User: The target is a bacterial POTRA domain-containing protein: MGLLLILWTGGYLHMVDSPLLSRLVGVQLHQFEFVGNLRVEKFRNNFSRQAIHVMTGTVRSNFSDSSNISSIRLKGLAFDDDQKILESQVVYAGVVLSHQELSEWSVSRIREQYKERYGRNEINRNLREGEELPFQVVFFEAGELFSKASAQIISYQRDGRDVYVRIAEN
The starting design is a 64-residue minibinder: SEEELEKIVPELAKFTQFVNYDDDDDDDDENILLFEIKLGGKPYLVIYDKKTKKIKDIRPAEDD

Predicted complex (target, then binder):
């Protein structure tokens, strides 16, 4: 059936990885791990006069130094107690705003900071083996029902090419 | 297929970290992860038990 070919062509060819190349180099294409625990802190944003929730964590790249790893990108999900998604946000790692910035900046300005492809001071660029990178996800609309959160690595750049973390096939 | 998901989901779980922010619920299992996958280009929410390595539930992530 052509469905598997379509999914592979659409997903892998645009992400630099191919099914054949994956078989040749083994099954471990993505060499990241989370270090420590996720933390969530509640802040009052004085500009918008609303509470925001800030999730902070750390990711490590374990790729060898022969690989040029950049632009680690994460999706954060906020859930209620019934495991319903309250909010999702996509961020690049390497951006950690201060309490002053989180408290005093507009929602729009805060959101834009996490779109920096190489993070603040380009720390999400050319990661060395074992290098650790902080990340932050800000939820603006999760509200008082917020009880659970996740952070998920969804893509990165390897040797100048975008790579997406494996998409499950139908 | 369910068999393919049983193989893929544990690998994707390695790239997810989860926290239970609400500390007053005894019914929460500390081994449960919630994360998103894409099936046929559409997002689904996976509820995964990392201790037993079993998928507890998969449901559409979008409610629109």
């Amino acid at each position: 059936m052509g469905l598997l070919l379509i999914l592979w062509t659409g997903g892998y060819l645009h992400m630099v990885d191919s099914p054949l190349l994956s078989r040749l180099v083994g099954v471990q294409l993505h060499q990241f791990e989370f270090v420590g625990n996720l933390r969530v802190e509640k802040f009052r944003n004085n500009f918008s006069r609303q509470a925001i929730h800030v999730m902070t964590g750390t990711v490590r790249s374990n790729f060898s130094d022969s690989s040029n790893i950049s632009s680690i990108r994460l999706k954060g999900l906020a859930f209620d107690d019934d495991q319903k998604i309250l909010e999702s946000q996509v961020v690049y790692a390497g951006v950690v705003l201060s309490h002053q910035e989180l408290s005093e900046w507009s929602v729009s300005r805060i959101r834009e900071q996490y779109k920096e492809r190489y993070g603040r001071n380009e720390i999400n660029r050319n990661l060395r083996e074992g290098e650790e990178l902080p990340f932050q996800v800000v939820f603006f609309e999760a509200g008082e029902l917020f009880s659970k959160a996740s952070a998920q690595i969804i893509s990165y750049q390897r040797d100048g090419r975008d790579v997406y973390v494996r998409i499950a096939e139908n | 297929s369910e068999e393919e998901l049983e193989k893929i989901v544990p690998e994707l779980a390695k790239f997810t970290q989860f926290v239970n922010y609400d500390d007053d619920d005894d019914d929460d299992d500390e081994n449960i992860l919630l994360f998103e996958i894409k099936l046929g280009g559409k997002p689904y929410l996976v509820i995964y038990d990392k201790k037993t390595k079993k998928i507890k539930d998969i449901r559409p992530a979008e409610d629109d």
How does it sit on the target?

Reply: The binder's first strand pairs with the target's strand from Ser147 to Ile153, laying Phe15, Gln17, Val19 and Tyr21 against a largely hydrophobic surface. On its second strand, Leu34 meets target Phe79 and Glu36 forms a salt bridge with target Lys75. All structures and outcomes here are computed, with no experiment behind them.

User: In the first trial, does L12Q + F15H + D22K + P43E strengthen predicted binding?

Reply: Yes, it does. Gln12 hydrogen-bonds to the backbone of target Ile153, and His15 keeps the phenylalanine's contacts while adding a bond to the backbone of target His30. Lys22 pairs its backbone with target Ser147, and Glu43 forms salt bridges with target Lys75 and Arg166. The added polar pairing may explain the gain, though the credit is shared. This becomes the running best.

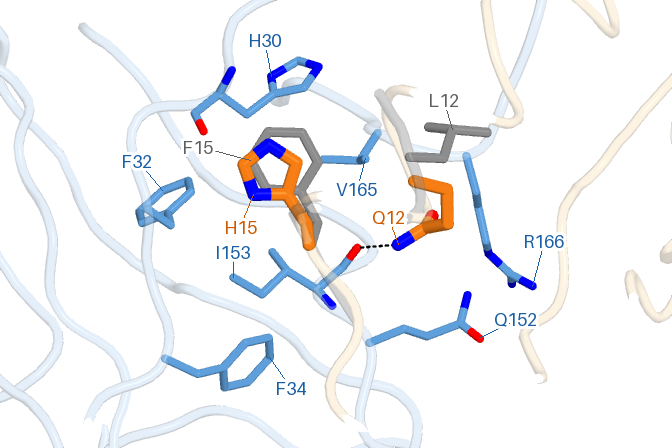
F15H and L12Q near target His30, Phe32 and Ile153, with old side chains gray, new ones orange and target residues blue. In every panel, a dashed line is a polar contact in that particular model; a bond that most other predictions lack is treated as absent in the text.

User: Does N20Q + L34H + F35Q + E36Y bring stronger binding than the running best?

Reply: No, predicted binding weakens sharply, and no reliable complex emerges. Losing Leu34's hydrophobic contact with target Phe79, or Glu36's charge beside target Lys75, could contribute.

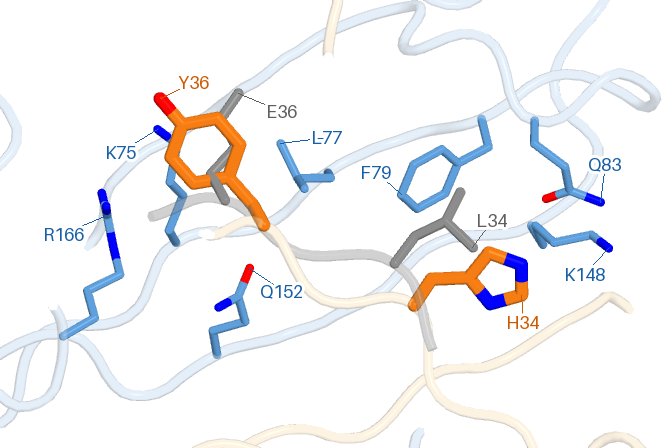
E36Y and L34H near target Lys75, Leu77 and Phe79.

User: What is the expected outcome of Q12D + H15S + N20Q + A61V?

Reply: Probably much diminished binding, with the binder's placement uncertain. Aspartate and serine are shorter than Gln12 and His15, and may fail to reach the target backbone at Ile153 and His30.

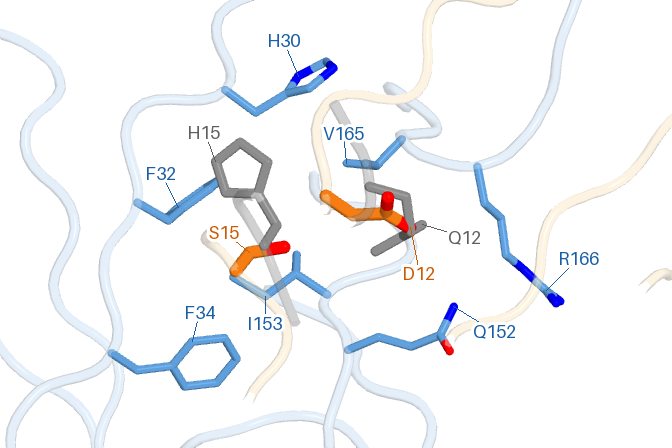
H15S and Q12D near target His30, Phe32 and Ile153, with the two designs superimposed.

User: Is the E36T variant predicted to bind more strongly?

Reply: Yes, it appears to. Thr36 gives up the salt bridge with target Lys75 but hydrogen-bonds to target Arg166, keeping the contacts with target Leu77 and Gln152. Binder Gln12 also gains a bond to target Gln152. Threonine suits strands, and with Glu43 already serving this basic patch, a second acid may be unnecessary. E36T joins the running best.

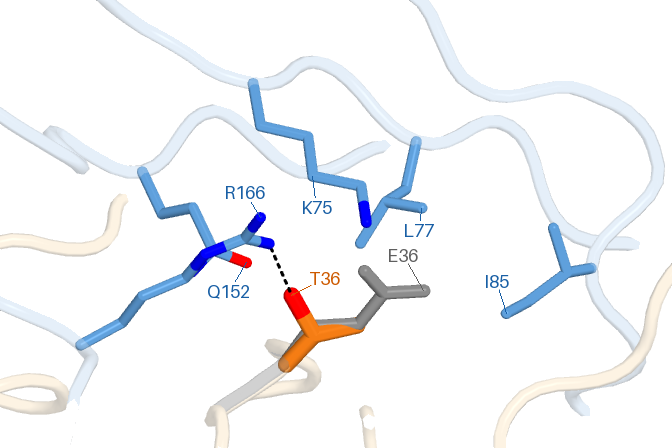
E36T among target Lys75, Leu77, Gln152 and Arg166.

User: Does E4R + Q17I + V19W + I47L strengthen binding?

Reply: No, predicted binding stays about the same. Trp19 spreads onto target Val40 and Phe146, but Ile17 cannot make glutamine's bond to the backbone of target Gly36, and Arg4 loses touch with target Ala168 and Asn170. Gains and losses may cancel, and the running best stands.

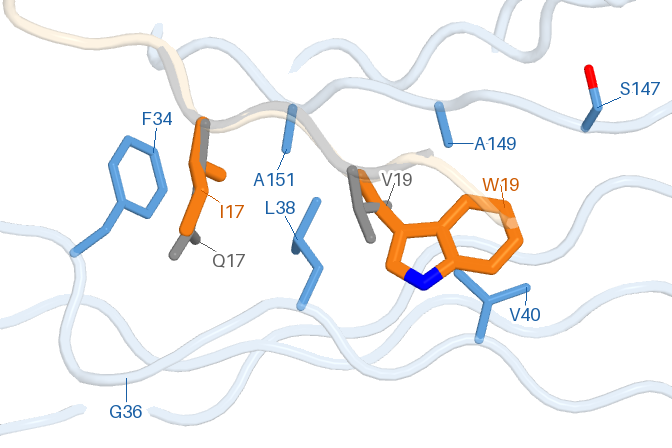
Q17I and V19W near target Phe34, Gly36, Leu38 and Val40.

User: Does E11D + K38E + L45F + R59Y bring stronger binding than the running best?

Reply: No, binding is predicted to weaken greatly. Asp11 withdraws from target Leu29 and His30, Phe45 loses target Phe79, and Tyr59 lacks arginine's bond to the backbone of target Gln83. These losses seem to outweigh any relief from removing a positive charge beside target Arg166.

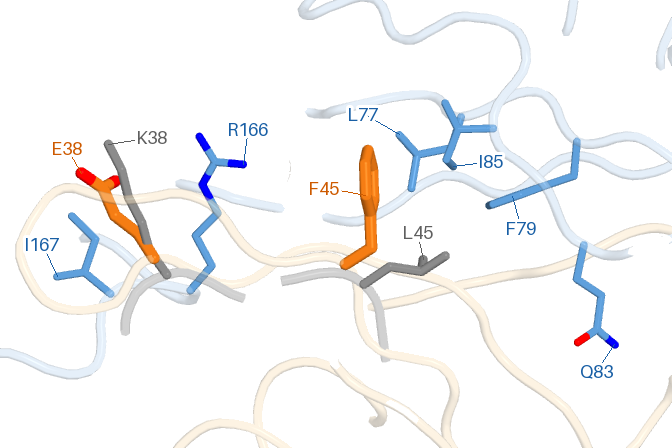
K38E and L45F with target Phe79, Ile85 and Arg166.

User: What is the expected outcome of V19I + K22E + L34E + E62D?

Reply: Probably diminished binding. Ile19 keeps valine's contacts. Glu22, however, loses the backbone pairing with target Ser147 and sits near the like-charged target Asp81, while Glu34 puts a charge against target Phe79. Either acid could be costly.

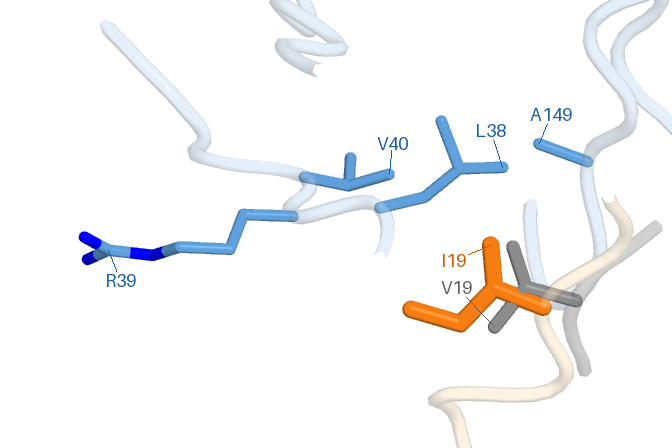
V19I beside target Leu38, Val40 and Ala149.

User: Is the H15Y variant predicted to bind more strongly?

Reply: No, it appears to bind more weakly. Tyr15 finds a hydrogen bond to target Gln31 but loses the one to the backbone of target His30, and binder Glu11 loses that residue too. The smaller histidine ring seems to fit this polar rim better.

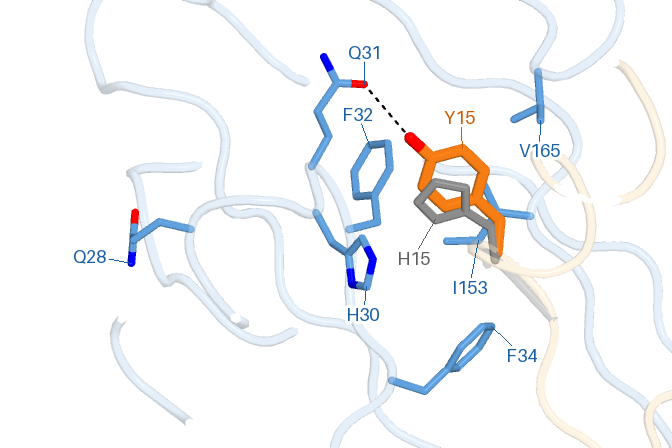
H15Y among target His30, Gln31, Phe32 and Ile153.

User: Does Q12K + Q17N + V19S + I47V strengthen binding?

Reply: No, predicted binding gets far weaker, without a dependable docking position. The set alters both hydrogen-bonding glutamines and puts a small polar serine against target Leu38, so several anchors may fail together.

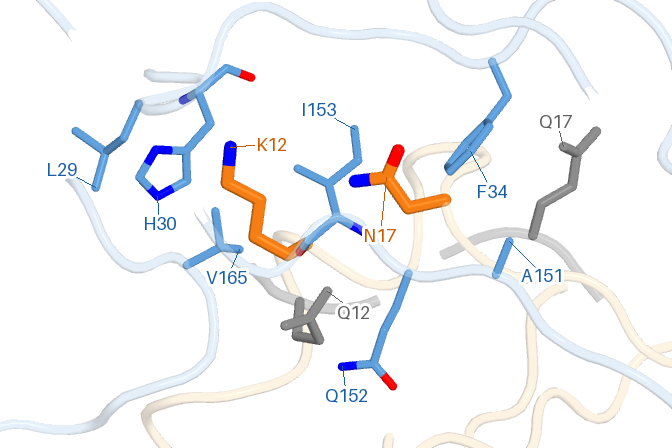
Q17N and Q12K near target Phe34, Gln152 and Ile153, with the two designs superimposed.

User: Does L39M bring stronger binding than the running best?

Reply: No, predicted binding matches it. Both side chains only graze target Ala168, so the swap has little to act on and is not kept.

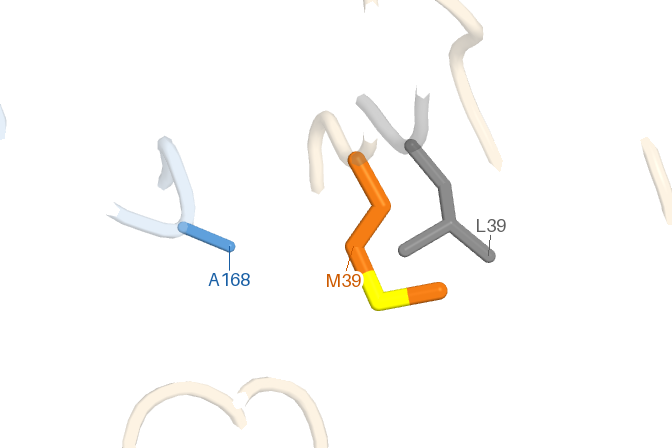
L39M beside target Ala168.

User: What is the expected outcome of H15W + Q17Y?

Reply: Probably much diminished binding. The binder shifts so that Tyr17 takes His15's former place against target Phe32 and Ile153, leaving Trp15 without a lasting contact. The two large rings may not fit the original strand alignment.

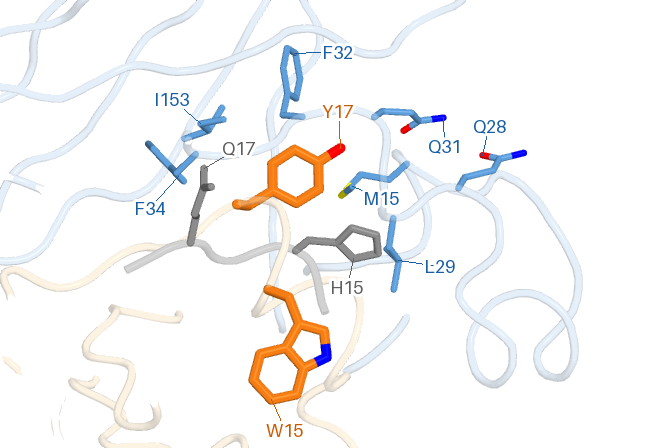
Q17Y and H15W with target Gln31, Phe32 and Ile153, with the two designs superimposed.

User: Is the Y21H + K22L + L34T + I37M variant predicted to bind more strongly?

Reply: No, it appears far weaker, and its position is unresolved. Tyr21 covers target Val40, His53 and Phe146, and Leu34 covers target Phe79. Smaller, more polar replacements plausibly leave both patches poorly buried.

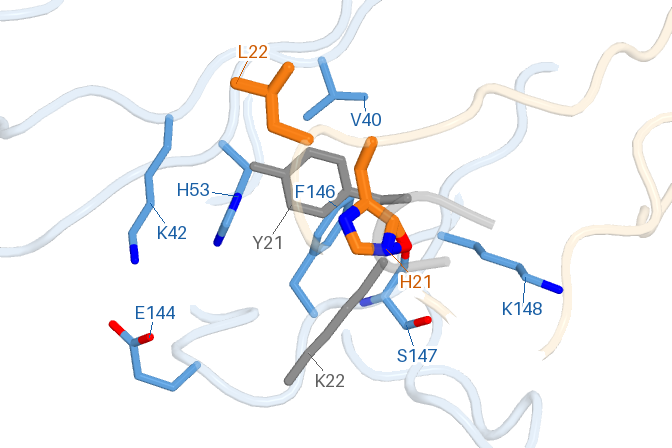
Y21H and K22L near target Val40, His53, Phe146 and Ser147.

User: Does K38D strengthen binding?

Reply: No, predicted binding stays about the same. Asp38 removes the like charge beside target Arg166, but loses the contact with target Ile167 and the backbone pairing with target Ala168. The trade looks even, and Lys38 stays.

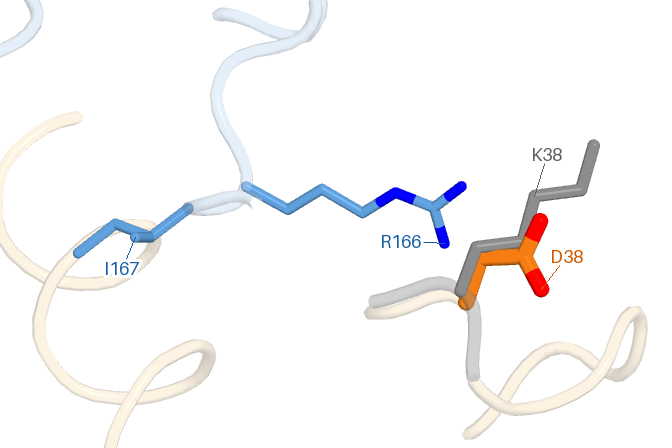
K38D beside target Arg166 and Ile167.

User: Does I8K + E11R + Q17R + K38F bring stronger binding than the running best?

Reply: No, predicted binding falls steeply. Arg17 preserves glutamine's contacts, but the binder's first helix loosens: Lys8 retains only target Ile167, Arg11 disengages and Gln12 loses its hydrogen bonds. Phe38 also loses the backbone pairing with target Arg166 and Ala168. The damage seems concentrated on that side of the interface.

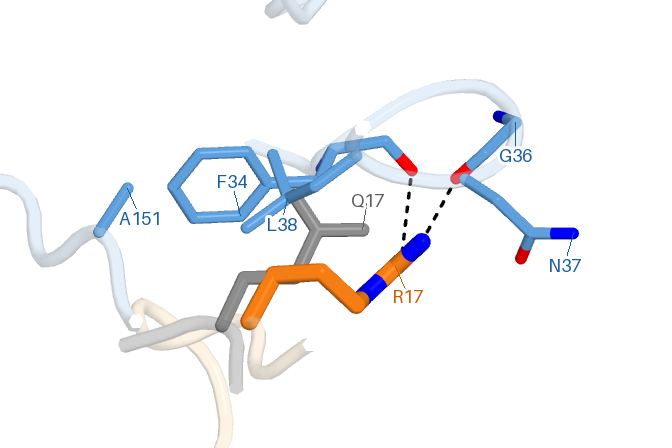
Q17R near target Phe34, Gly36 and Leu38.

User: What is the expected outcome of E11D + L39Y + L45R + A61T?

Reply: Probably diminished binding. Arg45 keeps leucine's contacts and bonds to the backbone of target Gln83, but binder Arg59 loses its own bond there. Asp11 again fails to hold target Leu29 and His30, perhaps because it is too short, though it never appears alone.

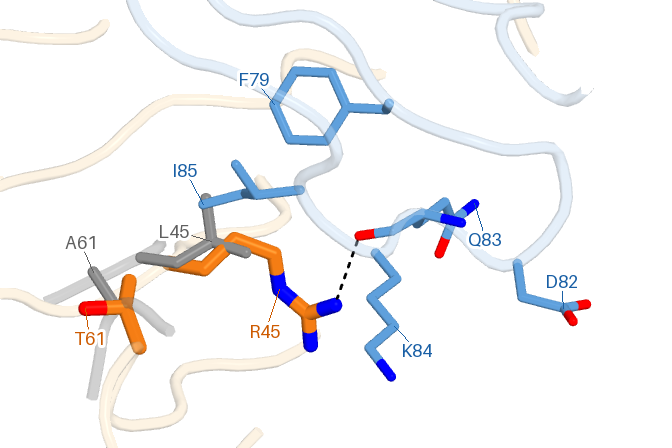
L45R and A61T near target Phe79, Gln83 and Ile85.

User: Is the V19I + D29E + K38D + L45A variant predicted to bind more strongly?

Reply: No, it appears weaker, despite new salt bridges from Glu29 to target Lys148 and from Asp38 to target Arg166. Ala45 largely uncovers target Phe79 and Ile85, and binder Ile8 loses contacts too. Since K38D alone is neutral, lost hydrophobic cover is a plausible cause.

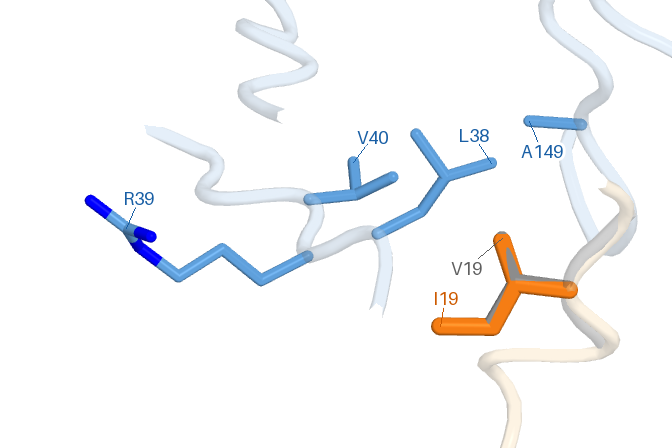
V19I near target Leu38, Val40 and Ala149.

User: Does T36Q + L39I strengthen binding?

Reply: No, predicted binding gets weaker. The longer Gln36 bonds to target Lys75 instead of Arg166, while Ile39 makes no lasting contact. This fits a preference for compact threonine at 36, although an effect of L39I cannot be excluded.

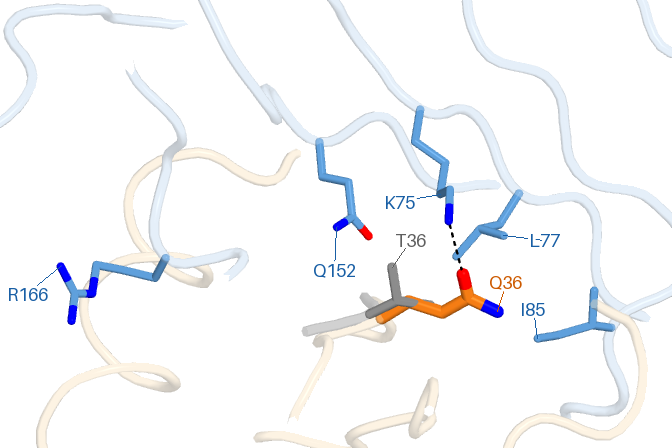
T36Q among target Lys75, Leu77, Ile85 and Arg166.

User: Does E4K + V19I bring stronger binding than the running best?

Reply: Yes, stronger binding is predicted. Lys4 keeps the contacts with target Ala168 and Asn170 and adds a bond to the backbone of target Glu169, an acidic neighbor that should suit lysine better than glutamate. Ile19 meets the same target residues as valine, Leu38 and Ala149. Neither replacement is isolated, and both enter the running best.

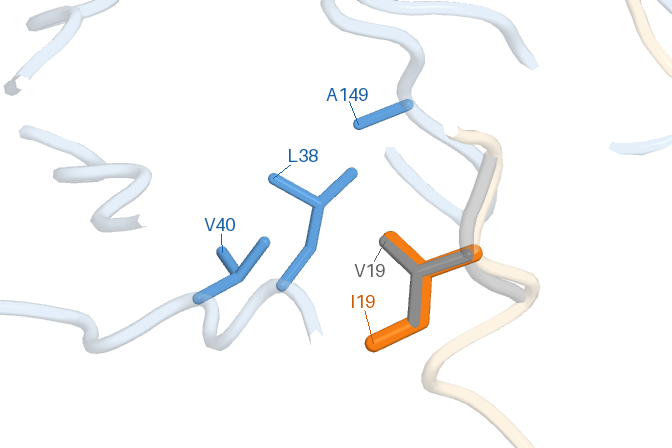
V19I with target Leu38, Val40 and Ala149.

User: What is the expected outcome of Q12L?

Reply: Probably much diminished binding. The restored leucine touches target Val165 but cannot hydrogen-bond to target Gln152 or the Ile153 backbone, and binder Ile8 and Glu11 lose contacts as well. This single replacement suggests that Gln12 holds the helix against the target.

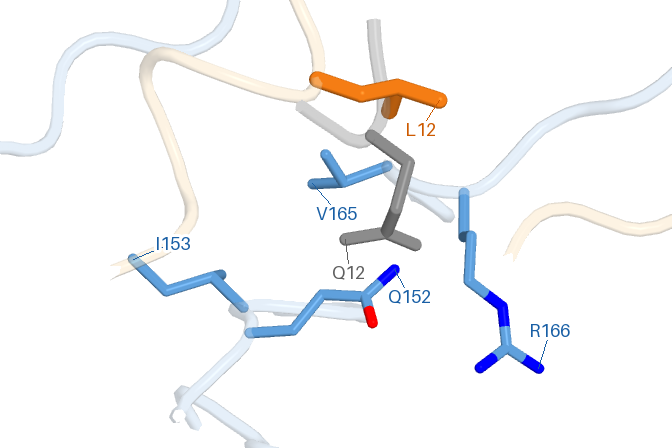
Q12L among target Gln152, Ile153, Val165 and Arg166.

User: Which design is best overall?

Reply: The one carrying E4K + L12Q + F15H + V19I + D22K + E36T + P43E. It has a confidently modelled interface and is predicted to bind far better than the start.

Its sequence is: SEEKLEKIVPEQAKHTQFINYKDDDDDDDENILLFTIKLGGKEYLVIYDKKTKKIKDIRPAEDD

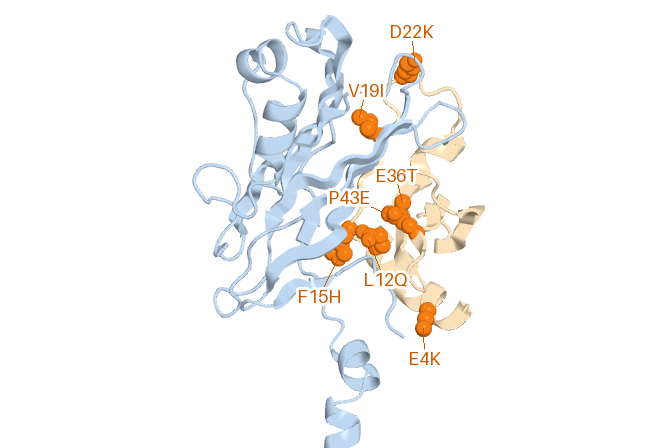
The whole final complex, with the target pale blue, the binder pale orange and side chains that differ from the start as orange spheres.

User: What does this target want from a binder?

Reply: The predictions favor a strand paired along target Ser147 to Ile153, flanked by well-placed hydrogen bonds. Single replacements give the clearest evidence: glutamine at binder position 12 for target Gln152 and Ile153, histidine at 15 for target His30, and threonine at 36 beside target Arg166.

Grouped replacements suggest keeping hydrophobic cover from binder Ile8, Ile19, Tyr21, Leu34 and Leu45, along with Gln17's bond to target Gly36. They also support Glu43 facing target Lys75 and Arg166, and Lys4 near target Glu169. Binder positions 38 and 39 tolerate some change, with no predicted gain.

The predictions argue against leucine at 12 and larger rings at 15 and, less certainly, against shortening 11 or 45 or placing acids at 22 and 34. Extra salt bridges do not appear to make up for lost hydrophobic contact and backbone pairing.